# Editing a minibinder against a DUF4189 domain-containing protein

The target is a DUF4189 domain-containing protein from Alphaproteobacteria.

Target sequence: MLRILQTAIVSMALLAGTAMAQSAPQYWVTYAHDTKTGAWGLGWGKTDRQATINDALSRCAKPGCKSGDVTLARCIAAAQGTQGGPWFAAGNDANTAQGHAMRFCRNGGAGSTCEVQAVRCGG

Starting binder sequence: EKITVYKVDSKDELKELLDELVADGSDDYIQILPGPEDGIYYVLQETDDGEYFMKFDTKTKEARSRKI

The two are predicted to dock like this:
Amino acid sequence: MLRILQTAIVSMALLAGTAMAQSAPQYWVTYAHDTKTGAWGLGWGKTDRQATINDALSRCAKPGCKSGDVTLARCIAAAQGTQGGPWFAAGNDANTAQGHAMRFCRNGGAGSTCEVQAVRCGG
Amino acid sequence: EKITVYKVDSKDELKELLDELVADGSDDYIQILPGPEDGIYYVLQETDDGEYFMKFDTKTKEARSRKI
């Protein structure tokens, strides 16, 4: 006597779609600076190194703009005081990027006159 | 104030040394930031002993580091 076996497994349904492991986005940051005019710009929030460079250069927007090294990080900040150039630094959150930029600025010669000028984060 | 001086032949060698410290897990660093003066670079290092600020002069080939 054979009957249909019903294992009432409710479900694993097939909503087991593709279980893709979600990786955190890998953002790049950089800056561009024209030391002759003082123009600068930040690049952030891109997953491609060259796109990040182009972003920073376009915001700097002067023929003499040169990009810095591209860093894998979510955030970038700029700090400046009464002397020395702007100081740029990366971090994985806004507070960290700002803190790094301020420490560069203070130790680079501007001391207590340093202020954060910008912070930008991807994601 | 203690200043430690390293002899380094180039910015590329400096980056290699810093990258080895990061890979070893001993230190981290934020980045090598060129200064406004030609041939001058700055580094902010984070270690379990605290933070260090480094100035590298490619003309003298000396990287001078101090705790901050």

All structures and binding effects described here are computed predictions, not measurements.

## 1. P to Q at position 36

The binder is altered by P to Q at position 36, and its predicted grip on the target tightens. The proline only grazes target G85, whereas glutamine lies against both G84 and G85. Glycines leave their backbone accessible, and the longer side chain probably reaches it more easily. This candidate becomes the current lead.

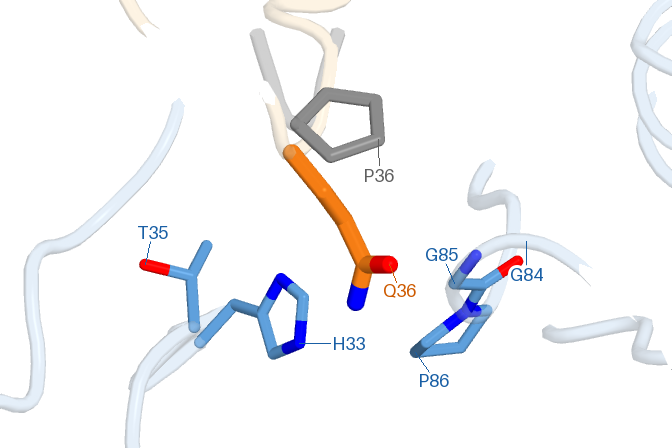
P to Q at position 36, with the old side chain gray, the new one orange and target residues, including G84, G85 and P86, blue. Here and below, any dashes link polar atoms that lie close in one sampled model; the description keeps to bonds found in a majority of the models.

## 2. Y to Q at position 29 and L to W at position 33

In the modelled complex, this variant binds far less favorably than the current lead. Binder Y29 rests on target H100, which glutamine scarcely reaches. Tryptophan at 33 trades target W87 for A89, and binder Q31 loses its hydrogen bond to the backbone of target F88. Either the missing ring or the added bulk could be responsible, and neither edit is kept.

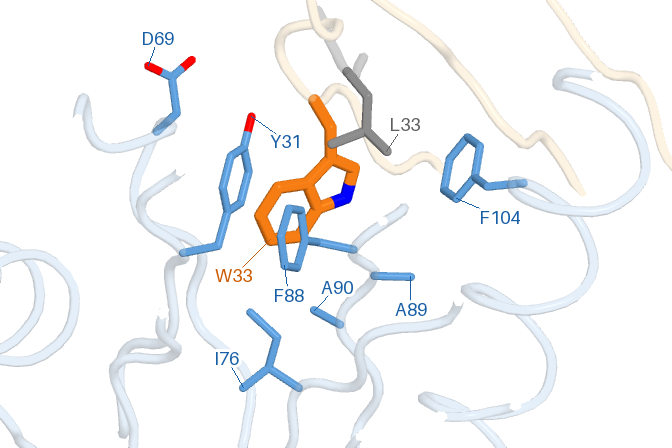
L to W at position 33, near target Y31, F88, A89 and F104.

## 3. Q to P at position 36 and F to V at position 53

This double mutant is expected to bind much less avidly than the current lead, and is dropped. It has no reliable placement on the target. One edit undoes the earlier gain, while the other removes a ring that lies against target F104, N107 and G108. Valine may be too short to cover that stretch of helix, but its effect is not isolated.

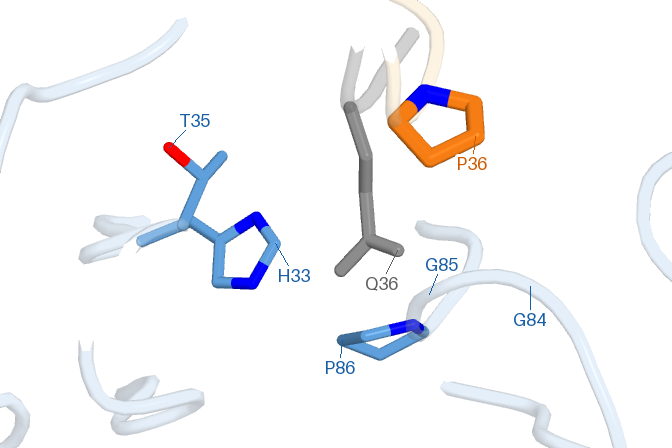
Q to P at position 36, laid onto the earlier design's pose near target G84, G85 and P86.

## 4. Y to T at position 29 and I to A at position 68

The model suggests that these edits leave affinity far lower than before. Both side chains shrink and all but lose their partners, target H100 for position 29 and target N107 for position 68. The binder shifts, and its Q31 no longer bonds to the backbone of target F88. Both original residues may help hold the binder in place, and both are retained.

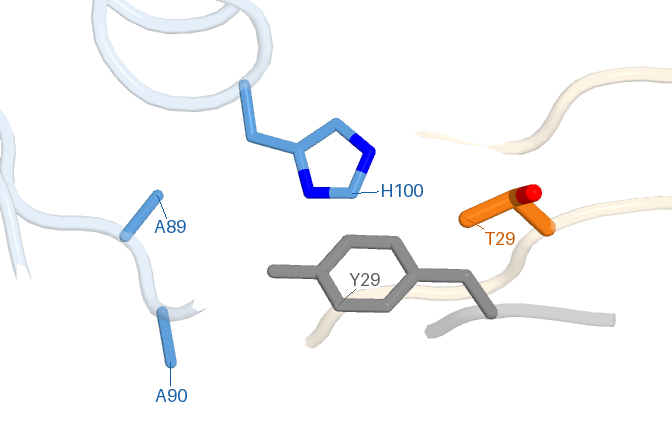
Y to T at position 29, with target A89, A90 and H100.

## 5. E to Y at position 51

Following E to Y at position 51, predicted binding is enhanced. The glutamate forms a salt bridge with target R103. Tyrosine gives this up but still lies against the arginine, and adds both packing and a hydrogen bond with target H100. Binder Y29 also gains a hydrogen bond to the backbone of target A90, while binder F53 leaves target G108.

A ring spanning neighboring turns of the helix appears to be worth more than the charge pair, perhaps because water competes strongly for surface charges. The edit joins Q36 in the current lead.

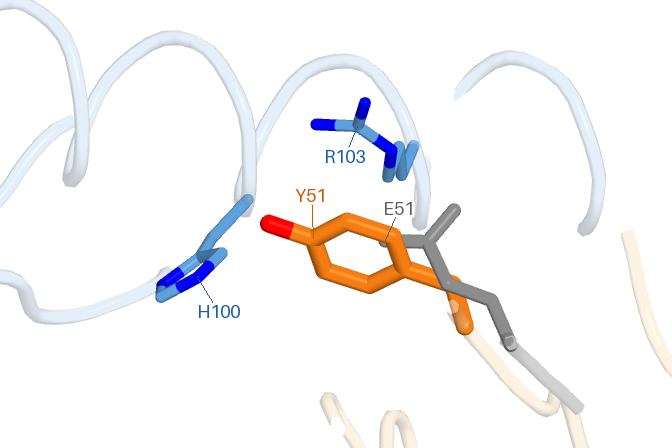
E to Y at position 51, beside target H100 and R103.

## 6. P to V at position 34

The edit P to V at position 34 greatly loosens the binder's predicted grip. The proline only brushes target Y31, and the variant cannot be placed with confidence, so contacts do not explain the loss. Replacing proline frees the backbone, which may unsettle this segment in its present sequence context. The current lead stands.

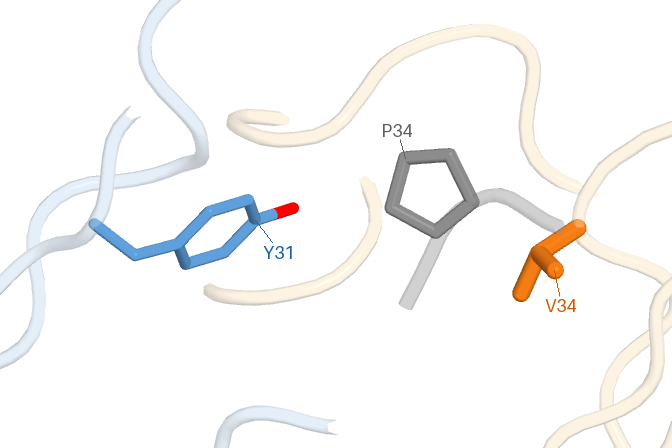
P to V at position 34, laid onto the earlier design's pose beside target Y31.

## 7. G to E at position 35

Modelled with the target, the variant with G to E at position 35 binds far less favorably than the current lead. Glycine has no lasting contact, and glutamate merely skims target T35. Elsewhere, the gains include a hydrogen bond from binder Q36 to the backbone of target P86, but binder Y42 and I68 lose target F104 and R103, respectively. These mixed changes do not clearly explain so large a drop. The candidate is set aside.

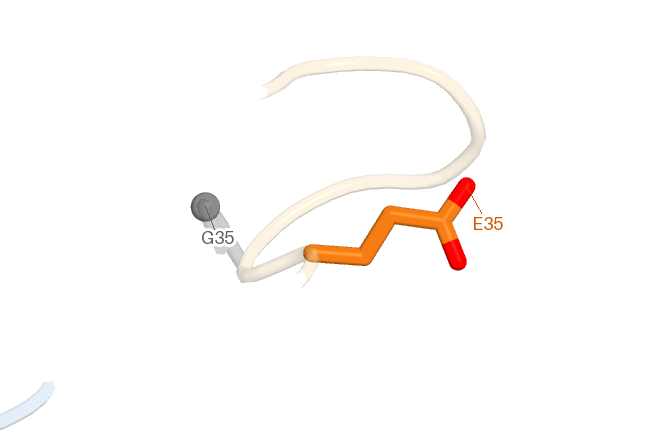
G to E at position 35, with no target residue close enough to be drawn.

## 8. L to I at position 33

The mutant with L to I at position 33 is predicted to bind less avidly than the current lead. Leucine touches four aromatic target residues, Y31, W87, F88 and F104, of which isoleucine keeps only W87 and F104. The two side chains are equal in size, so the likely cause is shape, with isoleucine branching closer to the backbone. Leucine stays.

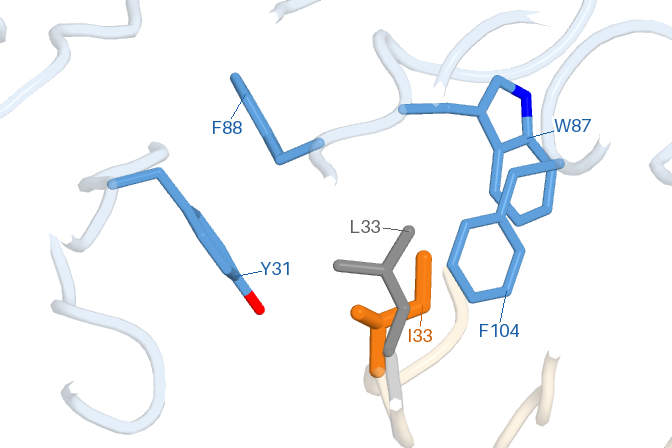
L to I at position 33, among target Y31, W87, F88 and F104.

## 9. E to D at position 46

According to the model, E to D at position 46 leaves affinity lower than before. In the current lead, the glutamate hydrogen-bonds to target H100, whereas aspartate finds no stable partner. It has the same charge but is one methylene shorter, which suggests that reach matters here. The edit is rejected.

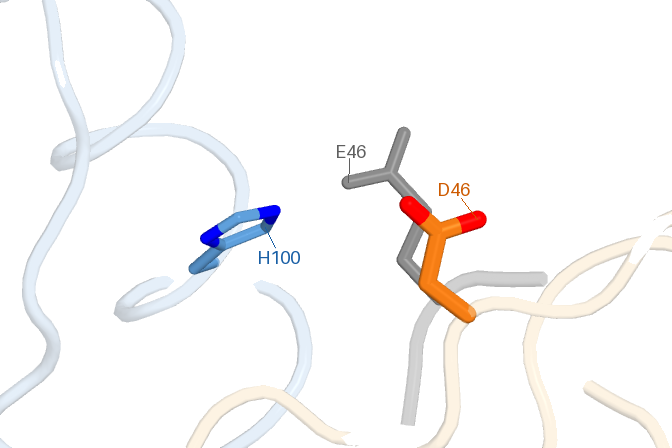
E to D at position 46, with target H100.

## 10. Y to I at position 29

After Y to I at position 29, computed binding is sharply reduced. Tyrosine lies against target H100 and bonds to the backbone of target A90, and isoleucine does neither. The bond from binder Q31 to target F88 also goes, as does the contact of binder I68 with target R103. Hydrophobicity alone seems a poor substitute for a long ring with a polar tip, and tyrosine is retained.

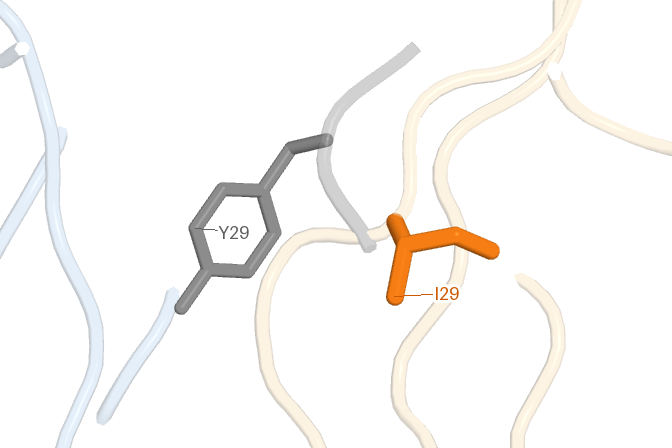
Y to I at position 29, with the old binder laid onto the new pose and no target residue near enough to draw.

## 11. L to M at position 33 and I to H at position 68

With these two edits, the binder's modelled grip becomes much looser. Methionine keeps all of leucine's aromatic partners, while histidine gains a hydrogen bond to target N107 but loses R103. Binder Q31 loses its bonds to the backbone of target F88 and A90, and a salt bridge from binder K11 to target D69 apparently fails to compensate. The loss cannot be assigned to either edit, and both are dropped.

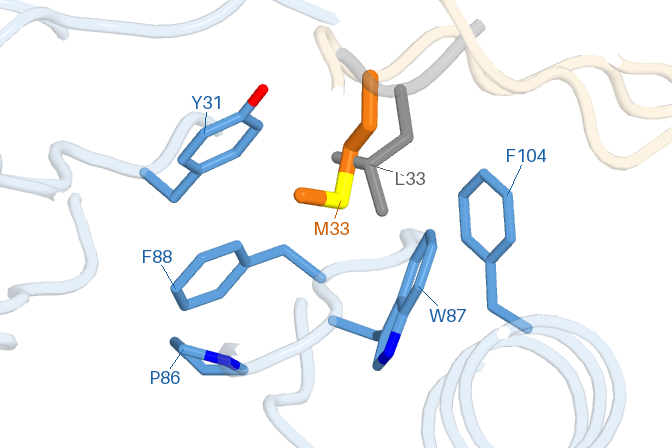
L to M at position 33, near target Y31, W87, F88 and F104.

## 12. L to F at position 44

In the computed complex, the variant with L to F at position 44 binds far less favorably than the current lead. Leucine nestles against target H100, R103 and F104. The variant yields no dependable binding arrangement, so crowding of this helix by the larger, rigid ring is only an inference. Leucine remains.

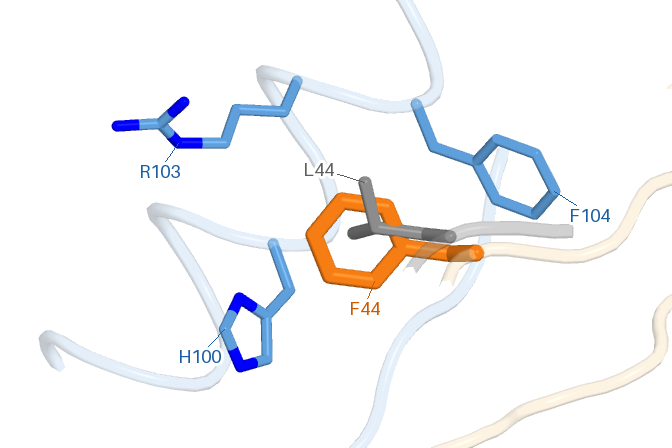
L to F at position 44, with target H100, R103 and F104.

## 13. I to K at position 68

The mutant with I to K at position 68 is expected to bind much less avidly than the current lead. Isoleucine rests against target R103 and N107, but with lysine the binder's placement becomes uncertain. A positive charge beside the arginine may replace useful packing with repulsion. The edit is discarded.

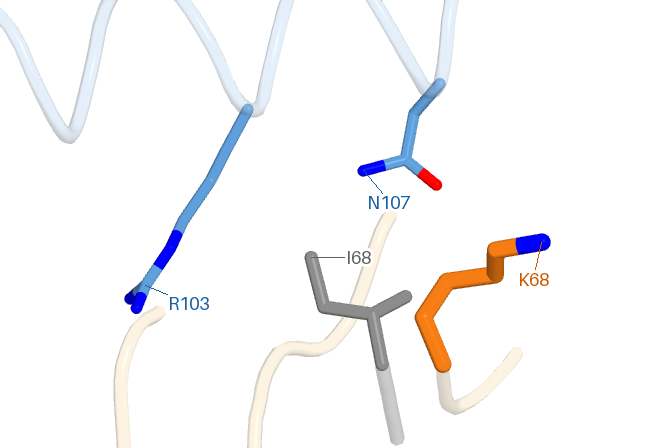
I to K at position 68, with target R103 and N107.

## 14. K to H at position 11 and R to L at position 66

The model suggests that this pair leaves affinity far lower than before. In the current lead, binder K11 has no persistent contact, while binder R66 hydrogen-bonds to target N107. Leucine's side chain cannot make that bond, but with two edits and no trustworthy structure, the cause remains open. Neither is carried forward.

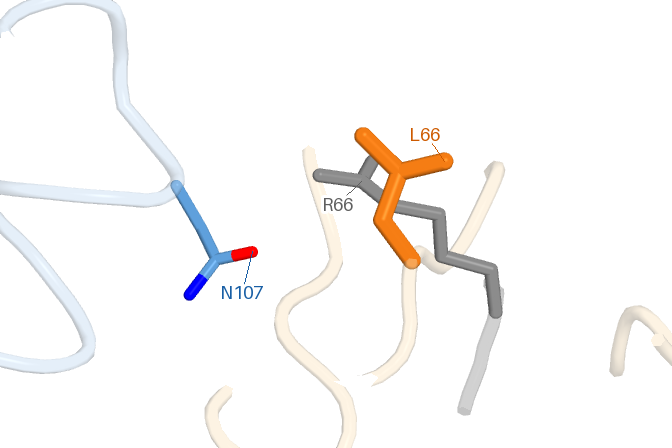
R to L at position 66, laid onto the earlier design's pose beside target N107.

## 15. P to V at position 34 and G to E at position 35

Following these two edits together, predicted binding is enhanced, although each alone is strongly unfavorable. The binder shifts on the target. Where proline only brushes target Y31, valine settles against target F88 and F104. Where glycine has no lasting partner, glutamate forms a salt bridge with target K66, and its backbone hydrogen-bonds to target Y31 and H33.

The rearrangement extends further. Binder K11 and K15 gain salt bridges with target D69, and binder D28 pairs backbone to backbone with target N92. In exchange, binder Y29 loses its bond to target A90, and binder Q31 gives up target F88 and A89. The edits seem to support a new seating that neither sustains alone. Both enter the current lead.

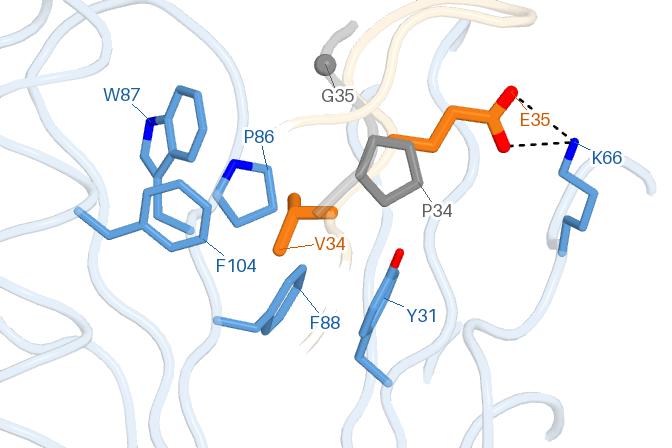
P to V at position 34 and G to E at position 35, near target Y31, K66, F88 and F104.

## 16. D to E at position 38

The binder is altered by D to E at position 38, and its predicted grip loosens greatly. Aspartate makes only glancing contact with target T35 and K36, and the variant has no reliable placement. The contacts do not explain why one extra methylene costs so much. Aspartate stays.

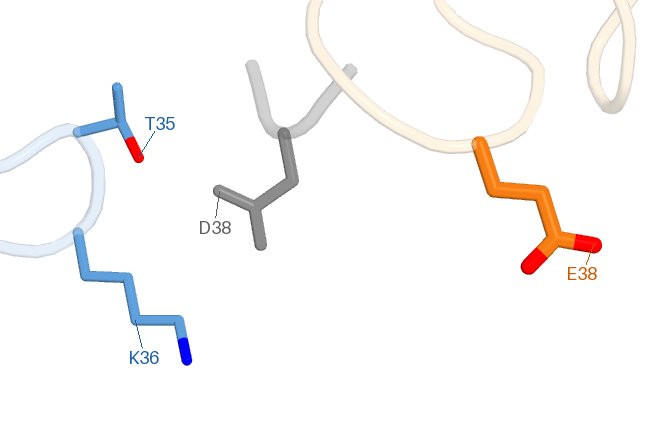
D to E at position 38, laid onto the earlier design's pose near target T35 and K36.

## 17. Q to P at position 31 and T to L at position 47

In the modelled complex, this variant binds about as favorably as the current lead. Neither position holds a steady contact before or after the edits. Binder Q31 bonds to the target backbone in earlier leads, and its release in the shifted pose probably explains why even proline is tolerated. The current lead is unchanged.

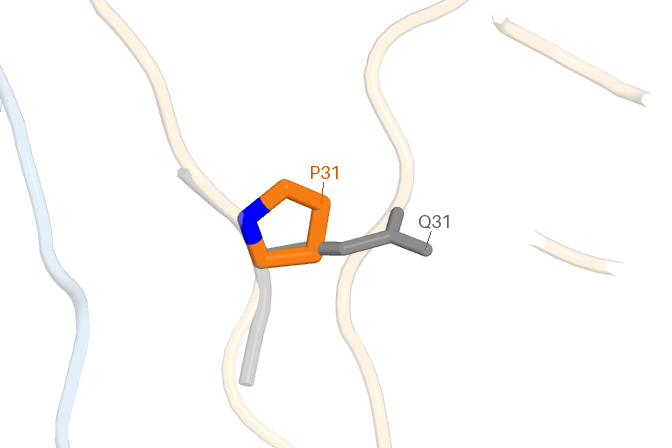
Q to P at position 31, with no target residue close enough to be drawn.

## 18. Y to E at position 51 and M to I at position 54

This double mutant is predicted to bind less avidly than the current lead, and is not adopted. Glutamate restores the salt bridge with target R103 but forfeits tyrosine's contacts with target H100, and binder I68 slips off target R103. Neither residue at position 54 engages the target. The result agrees with candidate 5, although an indirect effect of position 54 cannot be excluded.

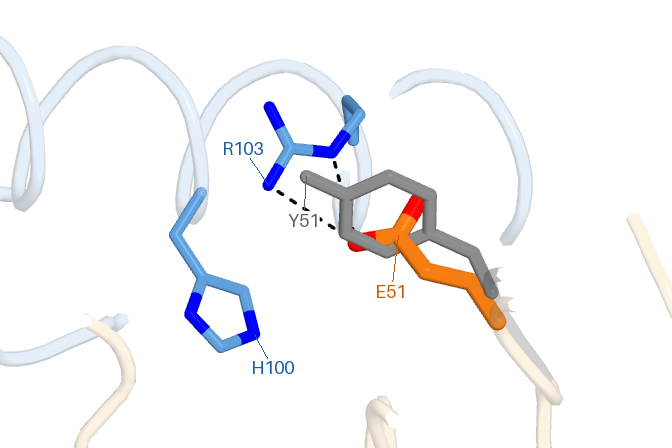
Y to E at position 51, beside target H100 and R103.

## What this target wants from a binder

The best design overall is candidate 15, which differs from the start by V34, E35, Q36 and Y51 and is predicted to bind far better, with a confidently modelled interface.

Final binder sequence: EKITVYKVDSKDELKELLDELVADGSDDYIQILVEQEDGIYYVLQETDDGYYFMKFDTKTKEARSRKI

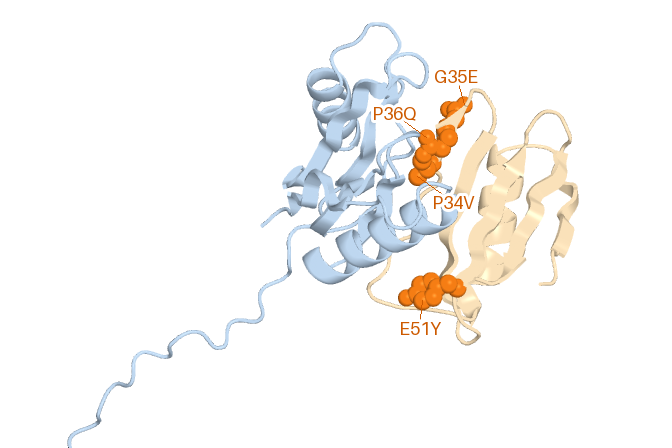
The final complex, with the target pale blue, the binder pale orange and side chains that differ from the start as orange spheres.

The predictions favor closely fitted coverage of the target helix from H100 to G108. Aromatic binder residues Y29, Y51 and F53 and aliphatic L44 and I68 provide the packing, while the long polar side chains of binder E46 and R66 bond to target H100 and N107, respectively.

Beside the helix, they favor hydrophobic packing combined with backbone hydrogen bonds. Binder I30 and I32 lie along target residues F88 to G91, with I30 bonding to the backbone of target A90. Binder V34 and Y42 together cover the aromatic patch of target W87, F88 and F104, and binder Q36 reaches target G85 to W87. Complementary charges complete the interface, with binder E35 meeting target K66, and binder K11 and K15 meeting target D69.

The predictions disfavor isoleucine at binder positions 29 and 33, phenylalanine at 44, a shorter acid at 46 and lysine at 68, all tested before the lead shifts its pose, and a longer acid at 38, tested afterward. They favor binder V34 and E35 only as a pair, so edits that fail separately can still be worth trying together.